A loop tyrosine, flanked by hydrophobic patches and charged helices, is the landmark of this site on LolD, the ATP-binding protein of the bacterial lipoprotein-releasing system. The binder is an 83-residue minibinder. Nothing here is measured: structures and binding effects are all computational predictions.

Target: MILCRDLEKSYFGKGVETKVLKGVNLTIDRGEFVCIYGKSGSGKSTLLNILGLLDEETGGAYELDGRDVRNFSKKACARIRNRKMGFVFQSYQLIPELNALENIAVPLGYAGKNSKERKKAAQRLLCEFGMEKLEKKYISQMSGGEQQRIAIARAIANEPEILFADEPTGNLDQENSRVVMELLKKLNQNGMTVVMVTHDTAVAEYGTRVIHVEDGKIVEKGGVEK

Starting binder: MTVEEKIEKLIELAKKYGYKYKVVEVELHNTTHYIVMFYDGDTLIVKVLLNENSDDIVIHRSFGVSRAGEMFIEEIEDLLFNN

This is the structural model for those sequences.
């Protein structure tokens, strides 16, 4: 599914190059729950953003399903993100002008469903998550745990092939963190490929595979450091 | 049609019904989305979601919309899906 060869990322500003990824080699297969573990500033979120086509590498190679991503147009990247990828962020990134149902339905337009089908699909996801009462509520009327579960429902609404999660529990208390992580684990057990970044060792243990990133490189460790 | 042309046509249609409008730009996953909201007075009738990279349109109608509001939404659907 994902193959990176000597992947590099640099940012340029104030006449200075800042190297964030310094030659990352990585393969991710379908059905894995890969946890990219590292400290703040290790490059883990930069790596996730490149894998999710939210940012571009500056060196090396990235292949998605055997295709070099450098050959994708901006329009092709947007279509792949919308149809094949789901995204969950620490900050939830719900659209404040939309209620819960409307937020979940955003990606469904890209699947060619009509208005009635989109509403029904989003309502079914609310029901599956036990959140029917939230349907007409806005961000200000929901807890962080509720907002993150709505964001997850949105991320999977189009039945993507892969779900990217950037610190999905970082703003949540312990009980809500457990609820969110069990949901991601269940999605993976049902065949969803999950790629998650975290700095929390307990969270990283939910994955089927843990990758340690230090100073822009993958380091050879087989488990989560305790 | 471009997203700007679609928005212009929606606003022109709203004038026929006497509806007010508001347009909000939101960036989500490196894509700009436009939320076009139409009001009968202060009452929200419908939200139309457009994005810069796709011809896909998402329409969210309010509960309890009047017959005129239903006709407006049907014309929006005809305008945007039968391009």
């Amino acid at each position: 599914m994902i193959l990176c060869r000597d992947l590099e990322k640099s940012y340029f500003g104030k006449g200075v190059e800042t190297k964030v990824l310094k030659g990352v080699n990585l393969t991710i297969d379908r059905g894995e729950f890969v946890c990219i573990y590292g400290k703040s500033g290790s490059g883990k979120s930069t790596l996730l953003n490149i894998l999710g086509l939210l940012d571009e590498e500056t060196g090396g190679a990235y292949e998605l399903d055997g295709r070099d991503v450098r050959n994708f147009s901006k329009k092709a990247c947007a279509r792949i993100r919308n149809r094949k990828m789901g995204f969950v962020f620490q900050s939830y990134q719900l659209i404040p002008e939309l209620n819960a149902l409307e937020n979940i339905a955003v990606p469904l337009g890209y699947a060619g469903k009509n208005s009635k089908e989109r509403k029904k699909a989003a309502q079914r996801l609310l029901c599956e998550f036990g959140m029917e009462k939230l349907e007409k509520k806005y961000i200000s009327q929901m807890s962080g745990g509720e907002q993150q579960r709505i964001a997850i429902a949105r991320a999977i609404a189009n039945e993507p092939e892969i779900l990217f999660a950037d610190e999905p529990t970082g703003n949540l208390d312990q009980e809500n963190s457990r609820v969110v992580m069990e949901l991601l684990k269940k999605l993976n057990q049902n065949g969803m490929t999950v790629v998650m970044v975290t700095h929390d060792t307990a969270v990283a243990e939910y994955g089927t595979r843990v990758i340690h990133v230090e100073d822009g490189k993958i380091v050879e460790k087989g488990g989560v450091e305790k | 049609m471009t997203v700007e042309e679609k928005i212009e046509k929606l606003i022109e249609l709203a004038k026929k019904y006497g509806y007010k409008y508001k347009v909000v730009e939101v960036e989500l996953h490196n894509t700009t989305h436009y939320i076009v909201m139409f009001y009968d007075g202060d009452t929200l009738i419908v939200k139309v979601l457009l994005n810069e990279n796709s011809d896909d349109i998402v329409i969210h109608r309010s509960f309890g919309v009047s017959r005129a509001g239903e006709m407006f939404i049907e014309e929006i659907e005809d305008l945007l899906f039968n391009n």

The binder lays a four-stranded sheet across LolD. Its H33, N51 and D56 meet that tyrosine, Y110, while its loop residue H29 reaches target F87 and F89. Each candidate is built on the best design so far, the parent sequence, and compared with it. Swaps always refer to the binder.

The first candidate, H29→F + K47→Q, is predicted to hurt binding badly. Binder K47 had a salt bridge to target E102 and hydrogen bonds to Y138 and the E97 backbone. Glutamine lacks the charge, but with no reliable pose and two swaps, the blame can't be assigned.

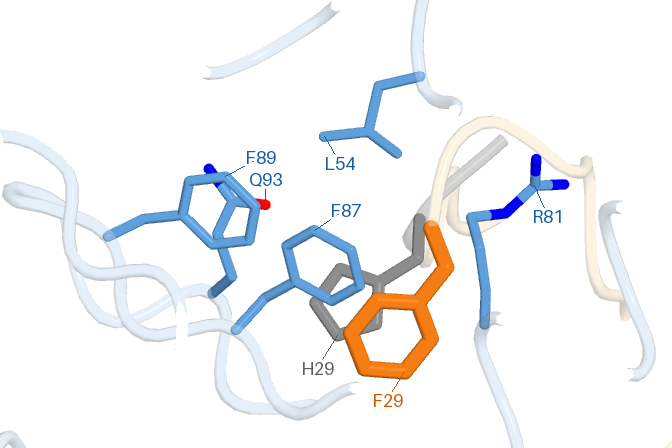
H29→F near target R81, F87 and F89, with the old side chain gray, the new one orange and target residues blue. Only one of the repeated predictions is pictured each time, with dashes for its possible hydrogen bonds; a bond that most other predictions lack is treated as absent in the text.

The H60→F variant engages the target far more strongly in the prediction and becomes the parent sequence. On strand 4, histidine rested against target E102 alone, whereas phenylalanine also reaches L98, A105 and V106. A nonpolar ring probably suits this largely greasy patch better.

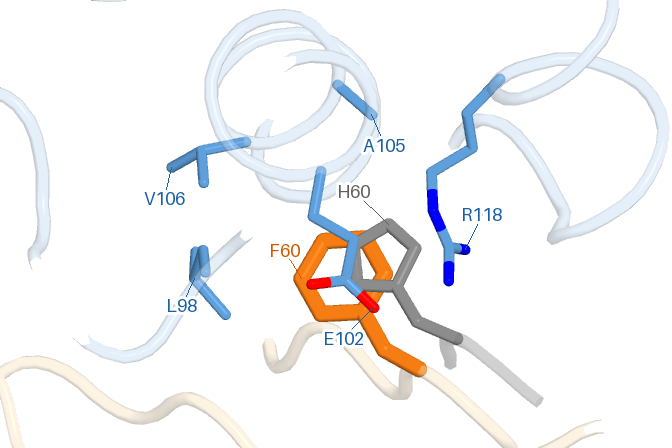
H60→F with target L98, E102, A105 and V106.

With K47→H + F60→I, predicted association deteriorates sharply, and no dependable pose emerges. Losing either the lysine's polar network or the ring's broad packing could be responsible.

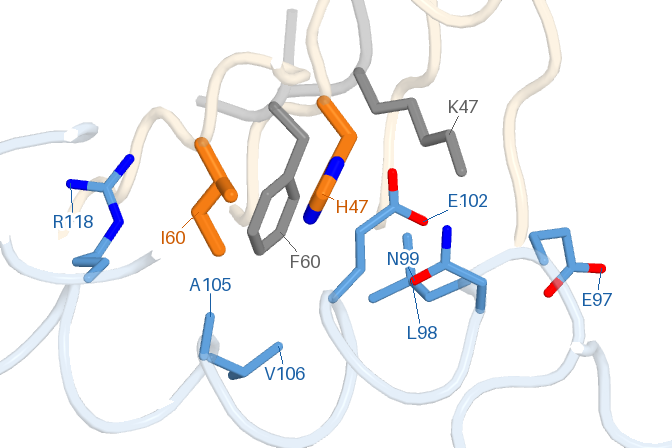
K47→H + F60→I with target E97, L98, E102 and V106.

Variant I35→A + N53→V + I57→M + I59→S is modelled as equivalent to the parent sequence, which stays. Alanine gives up target E97, valine settles against A78, methionine only grazes the surface, and serine keeps the backbone hydrogen bond to R118. Small gains and losses may cancel.

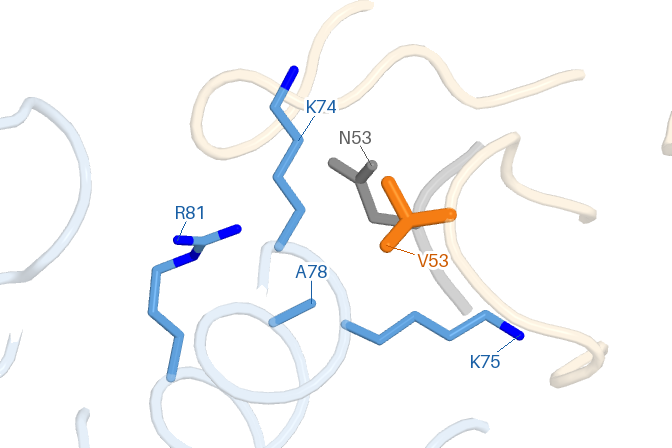
N53→V with target K74, K75, A78 and R81.

With M37→Y installed on strand 2, the binder is expected to be far inferior. Both side chains lie against target E97, so that contact explains little. Binder K47 loses its bond to target Y138 and F60 loses V106, suggesting that the bulkier ring disturbs its neighbours.

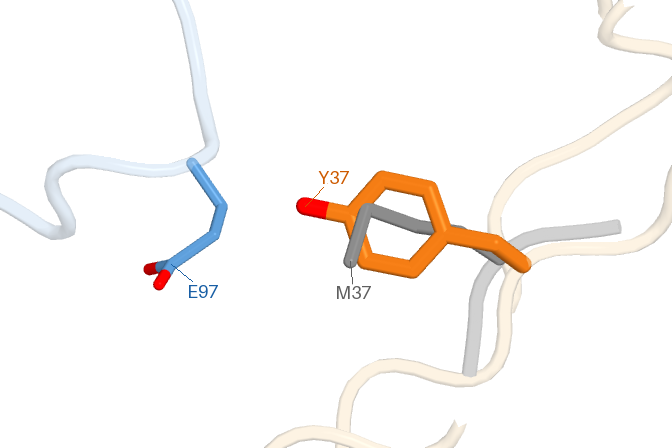
M37→Y beside target E97.

Next comes N30→G + T31→D, which is predicted to help binding and is carried forward. Glycine gives up the loop's hydrogen bond to the target L54 backbone, but aspartate turns a glancing contact with target R81 into a salt bridge. Charge pairing is a plausible cause, though glycine may also ease the turn.

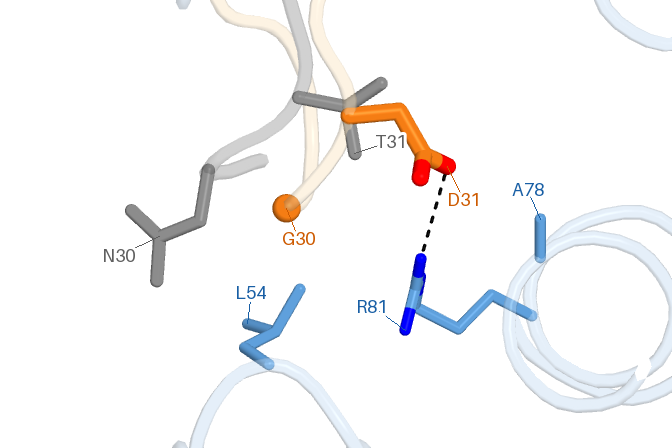
N30→G + T31→D with target L54, A78 and R81.

The H33→L + S54→T variant is computed to engage about as strongly as the parent sequence and isn't kept. Leucine cannot make histidine's hydrogen bond to target Y110, while the loop threonine picks up target A78, perhaps an even trade.

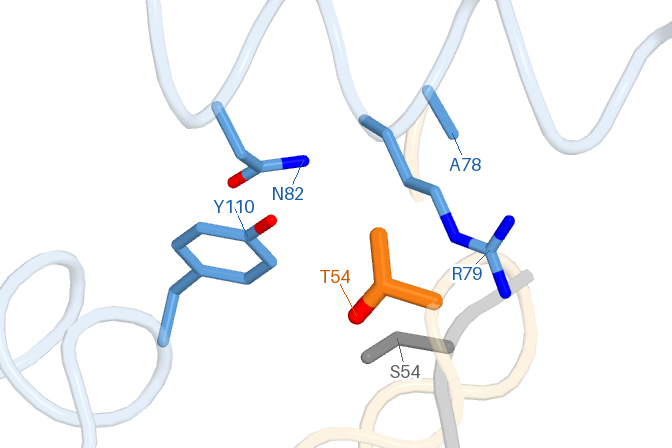
S54→T with target A78, R79, N82 and Y110.

With S54→T + F63→D, predicted association seems to hold, and the parent sequence stays. Threonine again finds target A78, but binder H33 and N51 lose their packing against Y110. The new loop aspartate only brushes target K119 and K136, forming no salt bridge.

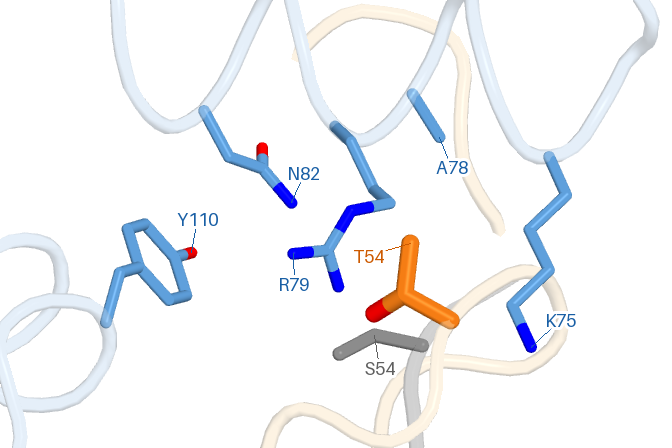
S54→T with target K75, A78, R79 and N82.

Variant H29→W + H33→F is modelled as a severely compromised binder. Tryptophan keeps target F87 and F89 and adds V106 and R154, while phenylalanine loses the hydrogen bond to Y110. Extra contact is no guarantee of a better fit: crowding at 29 or the lost bond may outweigh it.

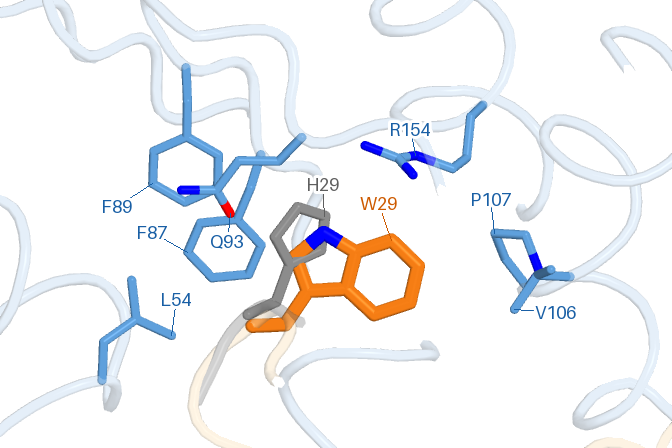
H29→W with target F87, F89, V106 and R154.

With N51→F + D56→E installed, the predicted binder is inferior. Phenylalanine on strand 3 still meets target Y110, but the longer acid on strand 4 moves from Y110 to G109, and binder H33 lets go of Y110. The tyrosine's surroundings may not accommodate the added bulk.

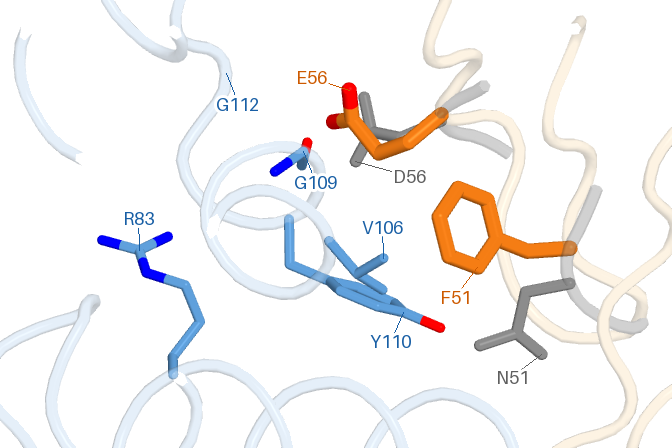
N51→F + D56→E with target R83, G109 and Y110.

The combination H33→L + N53→D + S54→T + R61→P helps predicted binding and becomes the parent sequence. Threonine now nestles against target A78, R79 and N82, and proline meets S115 where arginine had no stable partner. Aspartate trades packing on target K74 for a light touch on K75 and A78, and leucine again forfeits Y110. Since H33→L + S54→T was neutral, the other swaps probably matter, perhaps by making the binder more negative beside basic helices, but neither is isolated.

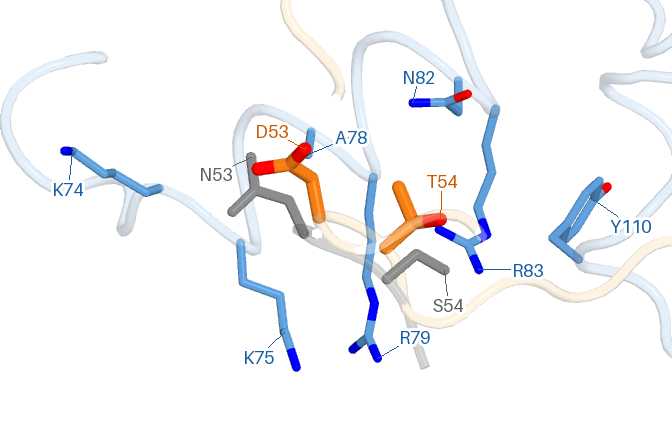
N53→D + S54→T with target K74, K75, A78, R79 and N82.

The H29→F + M37→K variant is predicted to engage less strongly than the parent sequence. Phenylalanine keeps the target's aromatic pair but loses histidine's hydrogen bond to Q93. Lysine, despite its complementary charge, hardly reaches target E97, where methionine had packed.

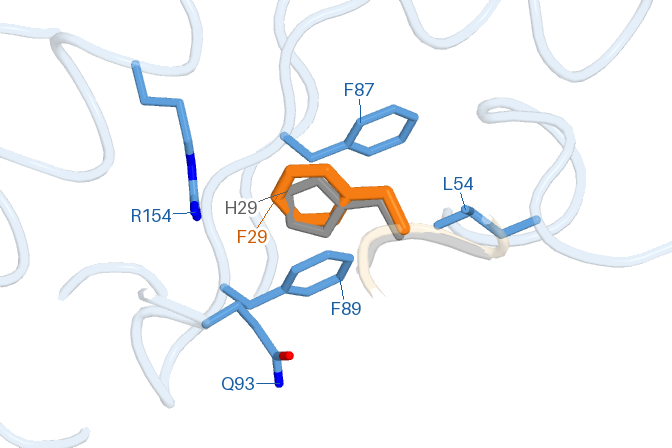
H29→F with target F87, F89, Q93 and R154.

With G30→N + T54→S, both returns to starting residues, modelled association deteriorates. Serine loses threonine's hold on the target's A78 helix, and asparagine doesn't recover its bond to L54. The pose shifts too, costing binder H29 its backbone bond to target R81. Threonine's methyl group may help seat the binder, though the glycine could matter as well.

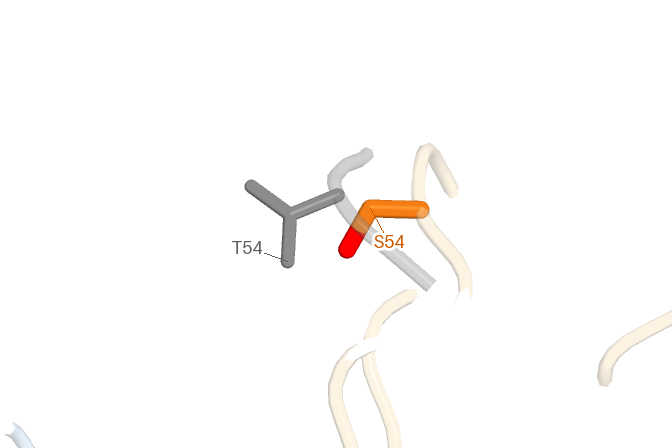
T54→S, with the old binder laid onto the new pose and no target residue close enough to draw.

Variant V26→W behaves as an equivalent binder in the prediction and isn't adopted. This strand 1 position keeps target I95 and adds P96, so there seems to be room for a large ring but little reward.

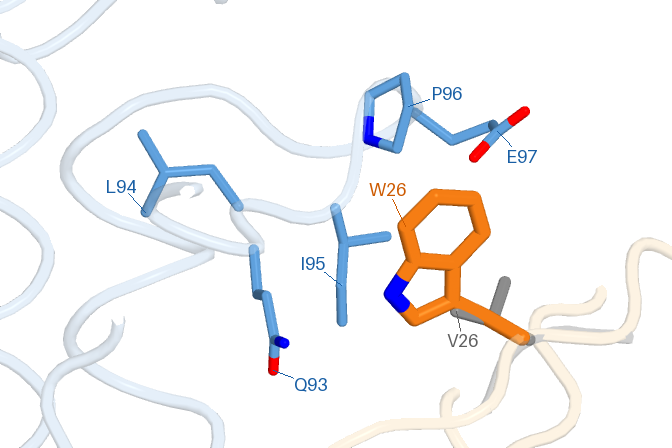
V26→W with target I95, P96 and E97.

With V26→I + H29→Y + L33→Y + I59→M installed, the binder is expected to be inferior. Binder Y29 exchanges the hydrogen bond to target Q93 for bonds to R154 and the F87 backbone, and Y33 bonds to target N82. Isoleucine stays on I95, while the backbone bond at 59 moves from target S115 to R118. These contacts don't readily explain the decline.

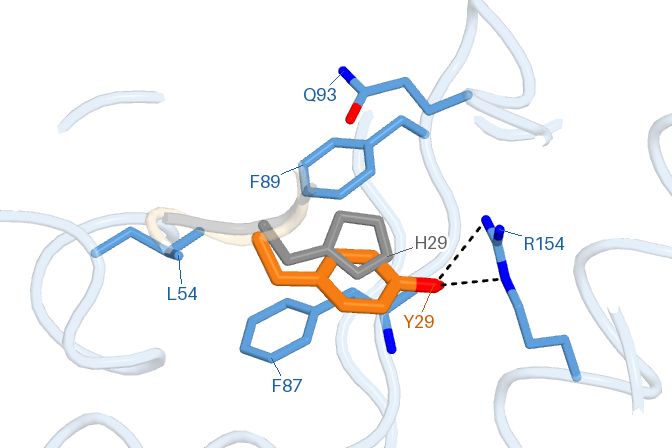
H29→Y with target F87, F89, Q93 and R154.

The candidate I35→R + L49→F + D55→N + I59→H is computed to hurt binding greatly, leaving no trustworthy pose. In the parent sequence, I35 and L49 cover target L98 and V106, D55 pairs with K75, and the I59 backbone bonds to S115. Charge or bulk on the hydrophobic patch and the removed salt bridge are all suspects.

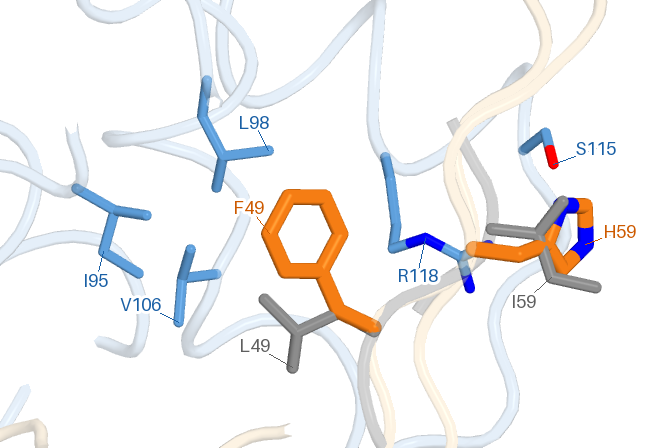
L49→F + I59→H laid onto the earlier design's pose, with target L98, V106, S115 and R118.

The lone H29→F variant engages less strongly in the prediction. Its ring contacts target F87, F89, Q93 and R154 and its backbone still bonds to R81, but the Q93 hydrogen bond goes. Binder L28 also loses target R154, and D56 its salt bridge to R83, so the larger ring may be nudging the interface.

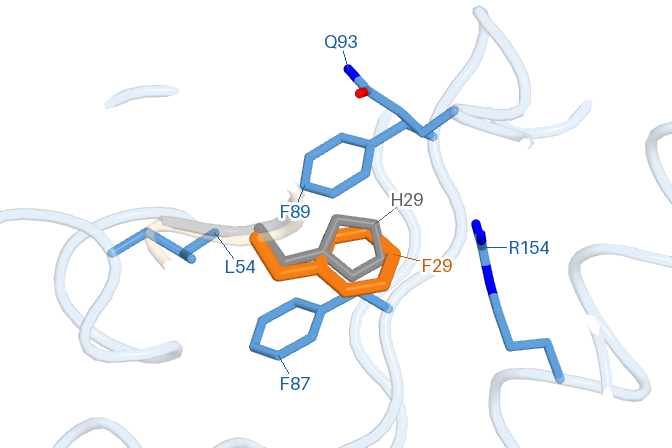
H29→F with target L54, F87, F89 and Q93.

With H29→T, predicted association seems to hold, and the parent sequence stays. Threonine retains the backbone bond to target R81 and the packing against F87 and F89. It lacks the Q93 bond too, which suggests that phenylalanine's trouble is more its size or shape than that missing bond.

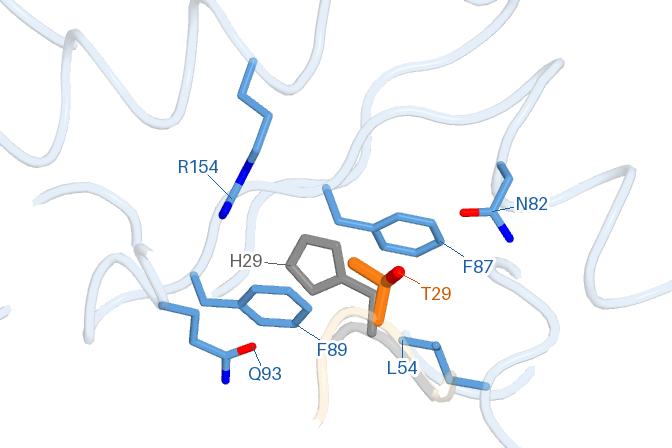
H29→T with target F87, F89, Q93 and R154.

The best design overall carries N30→G + T31→D + H33→L + N53→D + S54→T + H60→F + R61→P. It is predicted to bind far better than the start, with a confidently modelled interface.

Final binder: MTVEEKIEKLIELAKKYGYKYKVVEVELHGDTLYIVMFYDGDTLIVKVLLNEDTDDIVIFPSFGVSRAGEMFIEEIEDLLFNN

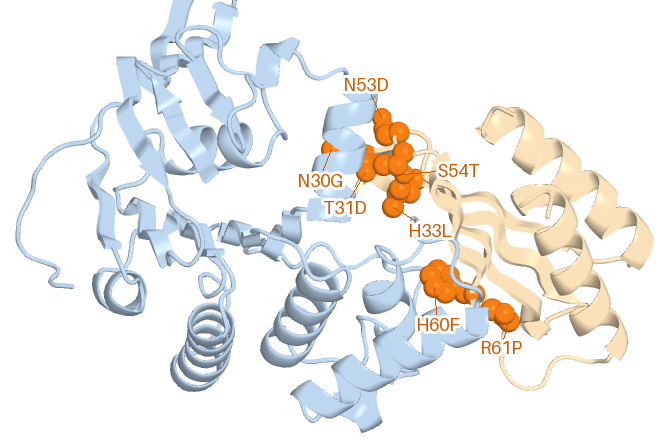
The final complex, with the target pale blue, the binder pale orange and side chains that differ from the start as orange spheres.

For this target, the predictions most clearly favor phenylalanine at binder position 60, over target L98, E102 and A105. Nearby, they favor keeping K47 paired with target E102, methionine at 37 against E97, and modest hydrophobic residues at 35 and 49. Position 29 suits a compact side chain, histidine or threonine, against target F87 and F89. Along the basic helix, the favored design puts aspartates at 31, 55 and 56 opposite target R81, K75 and R83, with threonine at 54 and glycine at 30, though none of these is tested alone. Position 26 tolerates extra bulk, and the hydrogen bond from 33 to target Y110 can be spared.

The predictions argue against phenylalanine at 29 and tyrosine at 37. On the weaker evidence of combined swaps, they also argue against larger rings at 29, replacing K47, and pushing charge or bulk into 35 and 49.